# Mutating a minibinder against methylated-DNA--protein-cysteine methyltransferase

The target is methylated-DNA--protein-cysteine methyltransferase.

Target sequence: MSKRPYIYYSEMNSPIGILTIGSSSLGICFIYFGSIKRTCSNIETWLKKRFVNAELVEDGEKLATAIQQLDEYFKGERTDFDLPLDLIGTKFQTLVWNKVKDVAYGTTKSYKQIAAEIGSPKAVRAIGGANNQNPIPIIIPCHRVIGSNGSMVGYGGGLDKKEFLLRHEGAIQKIS

Starting binder sequence: MITIIMYYDDPFDVDVLAYEVVFDLDVPEDDYPGNVEYNEDTDNYSFYFRYRGEDYRLLFYRRR

All structures and binding outcomes here are computed, and none is measured.

1. Per the model, binding after Asp13Glu, Val16Leu and Phe23Trp moves downward relative to the starting design, our first template. All three lie in the binder's first helix. Leu16 reaches further across the target, to Phe92, Gln93 and Ala130, but Glu13 loses the hydrogen bond to target Gln133, and Trp23 trades target Leu95 for Lys91. New polar contacts elsewhere apparently fail to compensate.

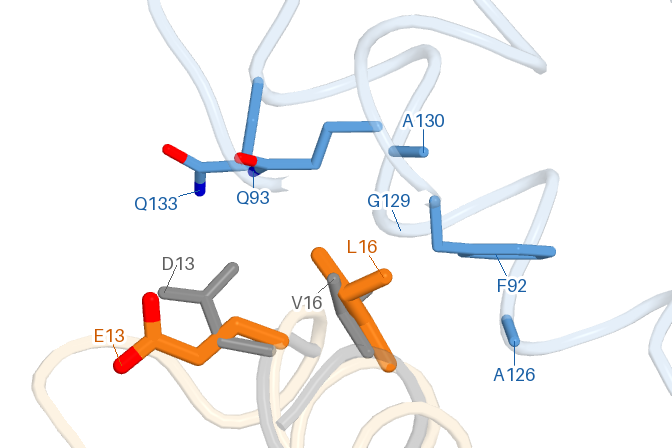
Val16Leu and Asp13Glu near target Phe92 and Gln133, with old side chains gray, new ones orange and target residues blue. Here and below, any dashes link polar atoms that lie close in one sampled model; a bond that most other predictions lack is treated as absent in the text.

2. Asp9Gly, Glu20Tyr and Pro33Gln: a far worse predicted binder. The candidate has no reliable placement on the target, so its contacts cannot be read. Helical Glu20 lies against target Thr90 in the template, and a bulky ring may fit poorly there.

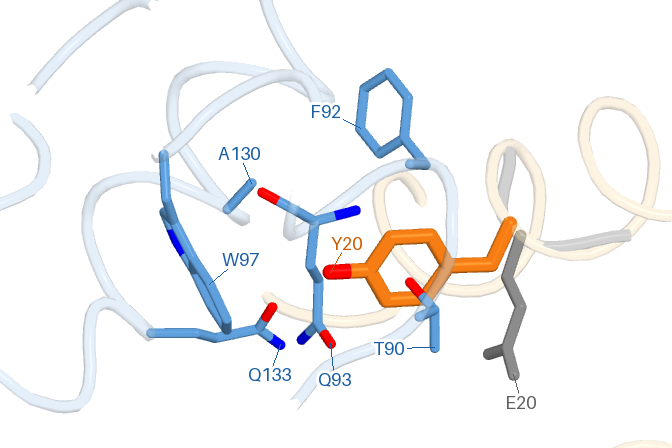
Glu20Tyr overlaid on the template, near target Thr90, Gln93 and Trp97.

3. Introduced into the binder, Asp13Asn, Glu29Tyr and Pro33Tyr give a predicted affinity that is severely compromised. No convincing complex emerges. Glu29Tyr removes a negative charge from the binder loop beside target Lys122, which is one plausible cost.

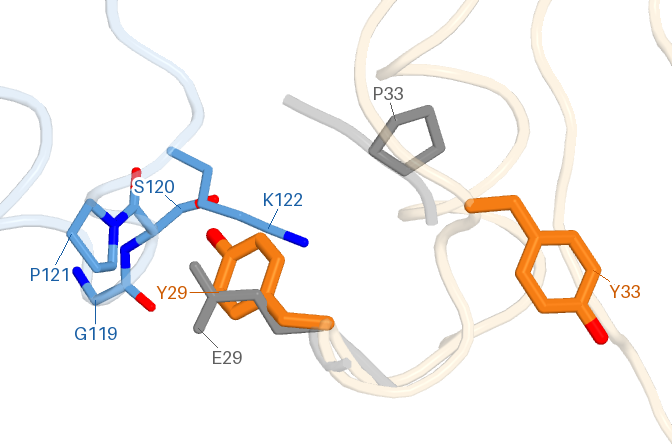
Glu29Tyr and Pro33Tyr overlaid on the template, near target Pro121 and Lys122.

4. With Glu20Asp, Glu29Asp and Asn35Asp in place, modelled binding is stronger than for the template. The shorter Asp20 gains a hydrogen bond to target Thr90, while in the loop Asp29 and Asp35 form salt bridges to target Lys122 and Arg125, respectively. Well-placed carboxylates probably suit this basic patch, though no single mutation can take the credit. This candidate becomes the template.

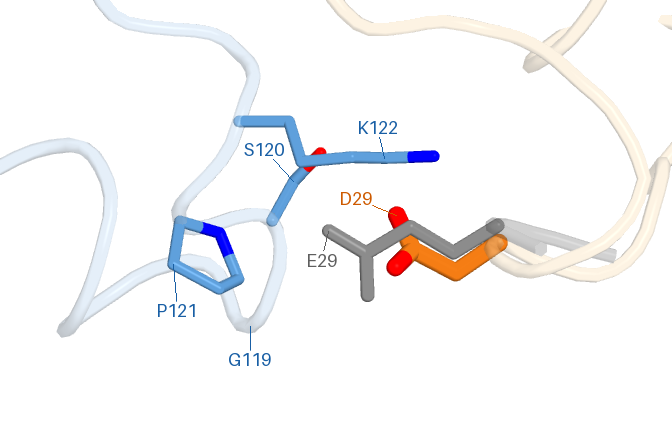
Glu29Asp beside target Ser120, Pro121 and Lys122.

5. As far as predicted binding goes, Phe23Ile, Asp29Leu and Pro33Lys are highly detrimental. The binder's position becomes uncertain. It gives up the ring resting on target Phe92 and Leu95 and the acid paired with target Lys122, and adds a potentially repulsive positive charge near that lysine.

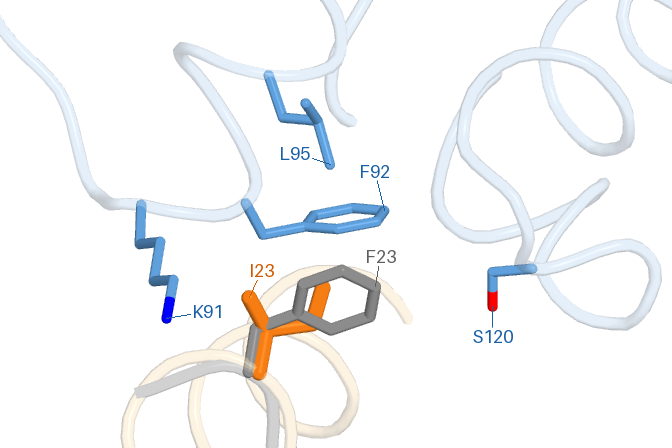
Phe23Ile overlaid on the template, near target Phe92 and Leu95.

6. It seems that Asp13Ser, Phe23Leu and Val36Phe, placed in the template, are very unfavorable to computed binding. Without a trustworthy complex, I can only suspect that leucine, though hydrophobic, replaces the flat ring poorly against target Phe92. Ser13 may also fall short of target Gln133.

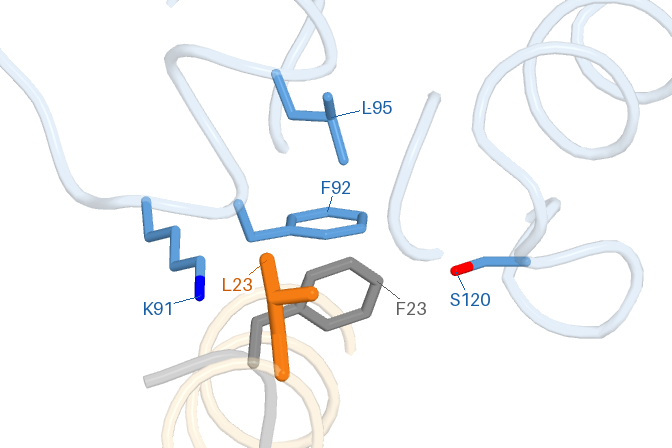
Phe23Leu beside target Phe92 and Leu95.

7. Per the model, binding moves downward after the loop mutations Asp29Val, Pro33Gln and Gly34Asp. Val29 loses both the backbone hydrogen bond and the salt bridge to target Lys122. Asp34 pairs with that lysine instead, which suggests that a nearby charge alone is not enough.

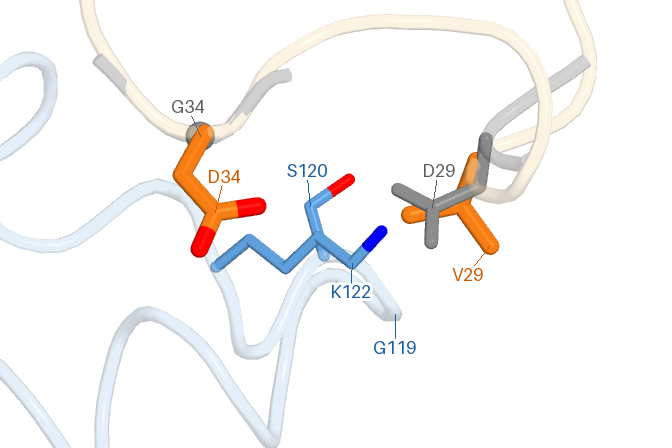
Asp29Val and Gly34Asp near target Gly119, Ser120 and Lys122.

8. Pro33Ala, Asp35Asn and Asn44Ser: a much worse binder in the prediction, with no well-defined docking. Neutral Asn35 cannot keep the salt bridge to target Arg125, and losing Pro33 may loosen the loop. Binder Asn44, on a strand, has no stable target contact to lose.

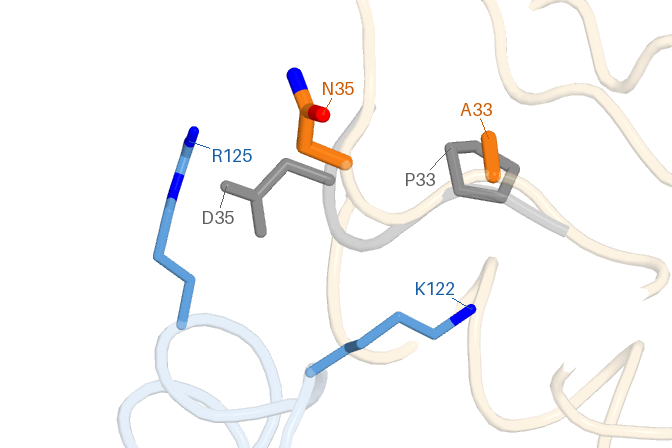
Asp35Asn and Pro33Ala overlaid on the template, near target Lys122 and Arg125.

9. Introduced together, Asp24Glu, Val36Pro and Arg64Gln give a computed affinity that is improved. Pro36 makes a backbone hydrogen bond to target Arg125, Glu24 grazes target Lys91, and Gln64 makes no lasting contact. Binder Tyr19 gains a hydrogen bond to the backbone of target Lys122, while Val16 and Asp26 lose target Ala126 and Lys91, respectively. These mixed changes leave the cause unclear. All three mutations are carried forward.

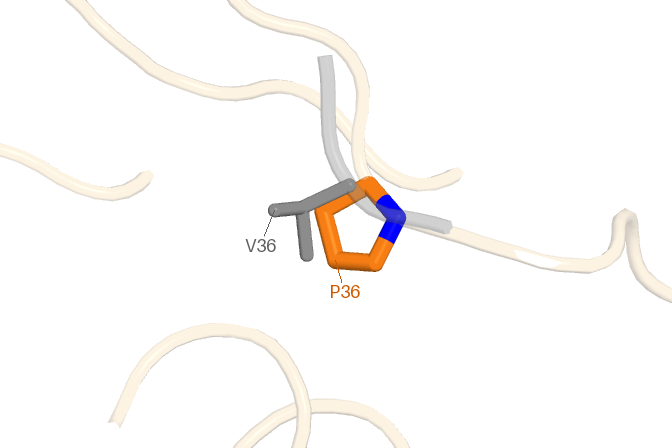
Val36Pro, with no target residue near enough to draw.

10. With Asp29Glu, Pro33Tyr and Pro36Gly in place, predicted binding is far weaker than for the template. The contacts hardly explain it, since Glu29 and Gly36 keep the backbone hydrogen bonds to target Lys122 and Arg125. Removing both prolines might make the loop costlier to order.

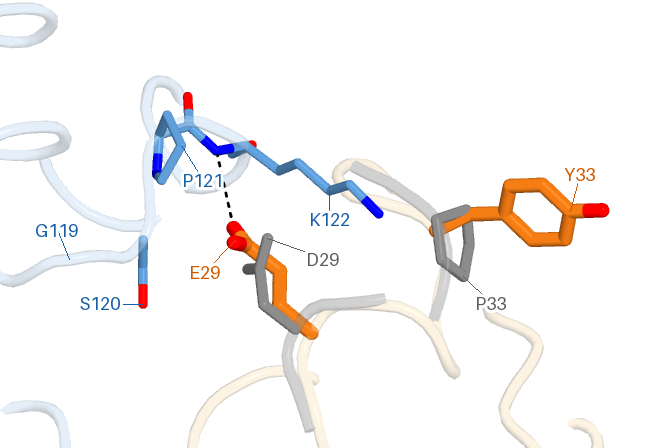
Asp29Glu and Pro33Tyr beside target Pro121 and Lys122.

11. For modelled binding to the target, Asp20Glu, Glu24Pro and Asp35Asn are strongly detrimental. The bound arrangement is unresolved. The candidate reverses the mutations that brought the hydrogen bond to target Thr90 and the salt bridge to target Arg125, and Pro24 may distort the binder's first helix.

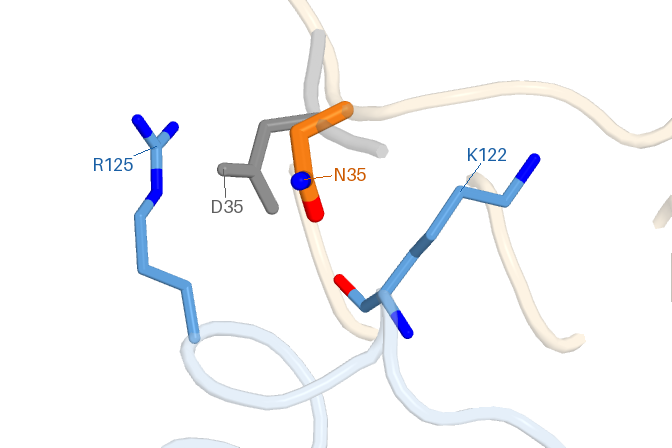
Asp35Asn overlaid on the template, near target Lys122 and Arg125.

12. It seems from the model that Phe23Gln, Pro33Gln and Asp35Glu are very unfavorable to binding. Glu35 retains the salt bridge to target Arg125. Gln23 still meets target Phe92 and adds hydrogen bonds to Lys91 and Ser120, but leaves Leu95. Polar bonds may be a poor exchange for covering that hydrophobic surface.

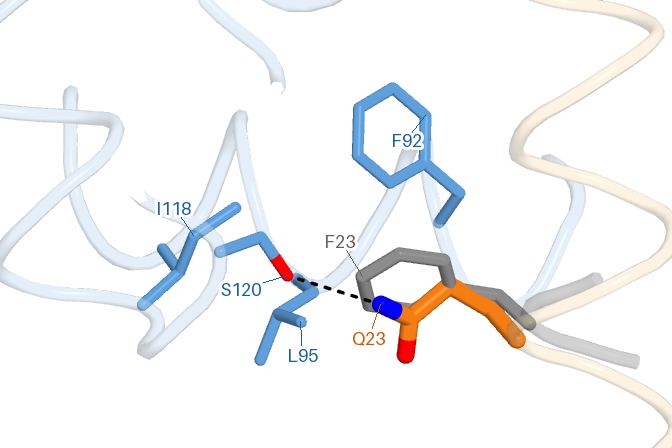
Phe23Gln among target Phe92, Leu95, Ile118 and Ser120.

13. Per the model, binding after Asp13Phe, Tyr32Phe and Asp35Thr moves neither appreciably up nor down. Phe13 swaps a hydrogen bond for packing against target Gly129, Asn132 and Gln133. Phe32 loses the hydrogen bond to target Ser120 but keeps its backbone bond to Lys122, and Thr35 holds target Arg125 by a hydrogen bond instead of a salt bridge. Gains and losses may cancel, and the template stays.

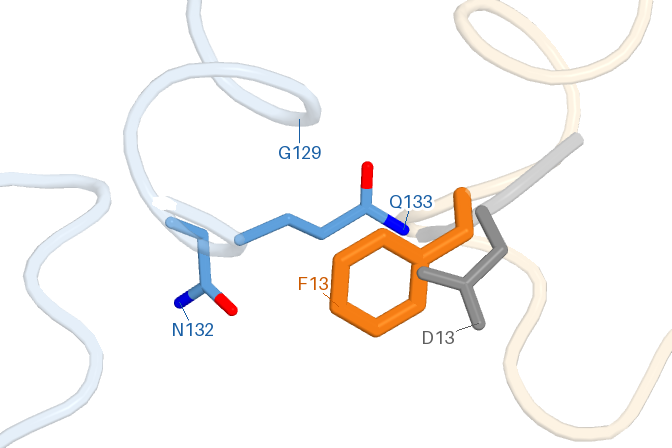
Asp13Phe beside target Gly129, Asn132 and Gln133.

14. Val16Ala, Asp29Ser and Tyr32Phe: a far worse computed binder, which cannot be placed with confidence. Since the previous candidate tolerates Phe32, suspicion falls on the other two. Alanine offers less surface to target Gly129 and Gln133, and serine removes the charge near target Lys122.

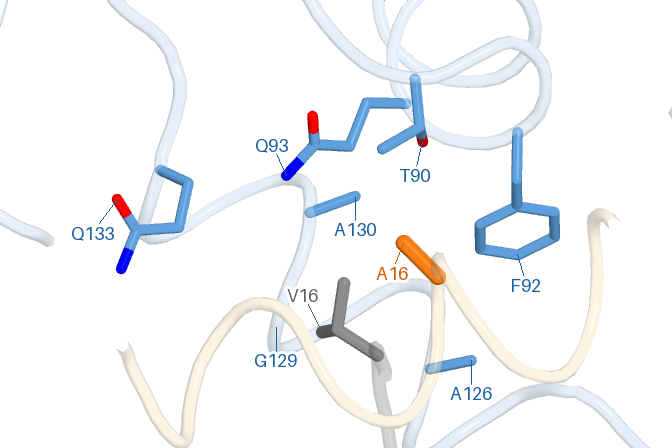
Val16Ala near target Phe92, Gly129 and Gln133.

15. Introduced into the binder, Phe12Gly, Pro36Thr and Arg57Glu improve the predicted affinity. Their own contacts hardly change: helical Gly12 still skims target Gly129, Thr36 keeps the backbone bond to target Arg125, and Glu57, on a strand, has no steady partner. The benefit may be indirect, as binder Val16 and Tyr32 now pack against target Phe92 and Lys122, respectively, although Tyr19 and Phe23 lose some contact. This is the new template.

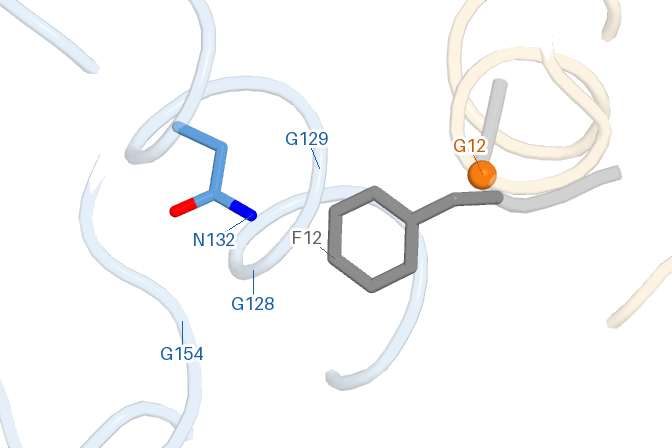
Phe12Gly near target Gly128, Gly129, Asn132 and Gly154.

16. With Val16Asn, Tyr32Trp and Pro33Gln in place, binding is expected to be much weaker than for the template. No dependable binding mode appears. Asn16 puts a polar amide where valine meets target Phe92, and Trp32 could crowd the loop at target Lys122.

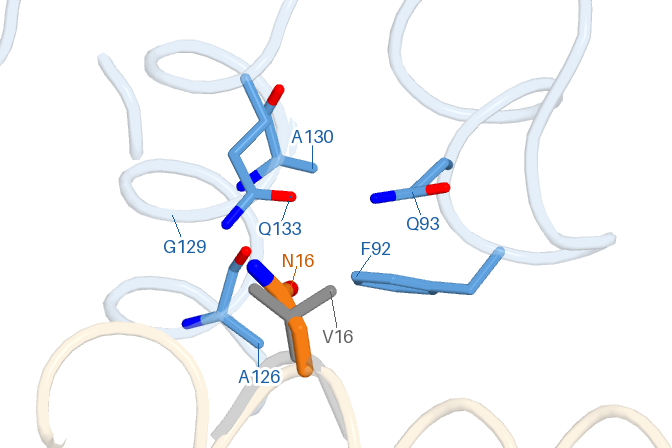
Val16Asn near target Phe92, Gly129 and Gln133.

17. As far as predicted binding goes, Asp15His, Val16Met and Glu24Asp are highly detrimental. In the first helix, His15 keeps its packing but loses the salt bridge to target Arg125, and binder Thr36 loses its backbone bond to the same arginine. Asp24 drifts from target Lys91. Met16 touches more of the target than valine does, so the looser hold on Arg125 is a plausible cause, though crowding at 16 may contribute.

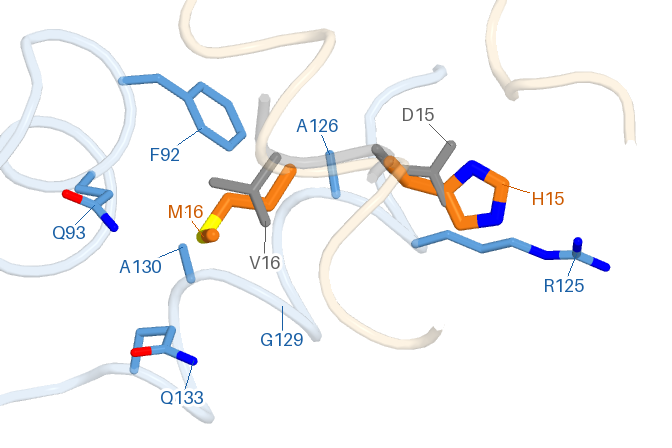
Val16Met and Asp15His near target Phe92, Arg125 and Ala126.

The best design is candidate 15, predicted to bind far better than the start. Relative to that start, it carries Phe12Gly, Glu20Asp, Asp24Glu, Glu29Asp, Asn35Asp, Val36Thr, Arg57Glu and Arg64Gln.

Final binder sequence: MITIIMYYDDPGDVDVLAYDVVFELDVPDDDYPGDTEYNEDTDNYSFYFRYRGEDYELLFYRRQ

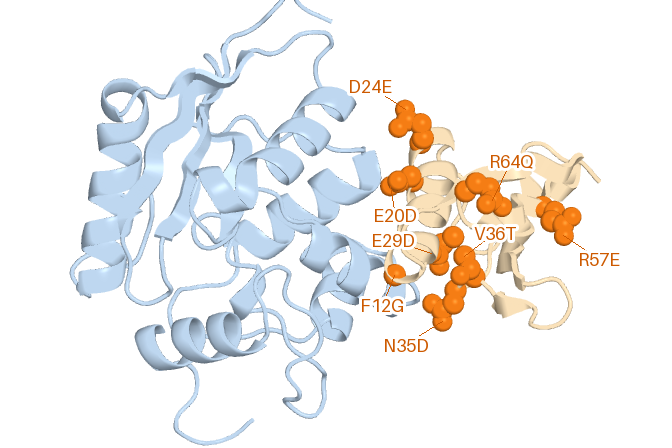
The final complex, with the target pale blue, the binder pale orange and side chains that differ from the start as orange spheres.

Because the mutations come in groups, preferences at single positions are inferences. The predictions favor a binder helix that surrounds target Phe92 with a compact hydrophobic Val16 and aromatic Tyr19 and Phe23, the last also covering target Leu95. Alongside them, short acids at 15 and 20 engage target Arg125 and Thr90. Position 13 appears able to meet target Gln133 by either hydrogen bonding or packing.

In the binder loop, the predictions favor backbone hydrogen bonds from 29 and 32 to target Lys122, and from 36, as proline or threonine, to target Arg125. Aspartate suits 29, although its salt bridge does not persist in the final design. It also suits 35, where threonine is tolerated in one combination.

The changes to avoid are those seen only in candidates with weaker predicted binding: a larger, smaller or polar residue at 16, replacement of Phe23 or Pro33, and loss of aspartate at 15, 20 or 29.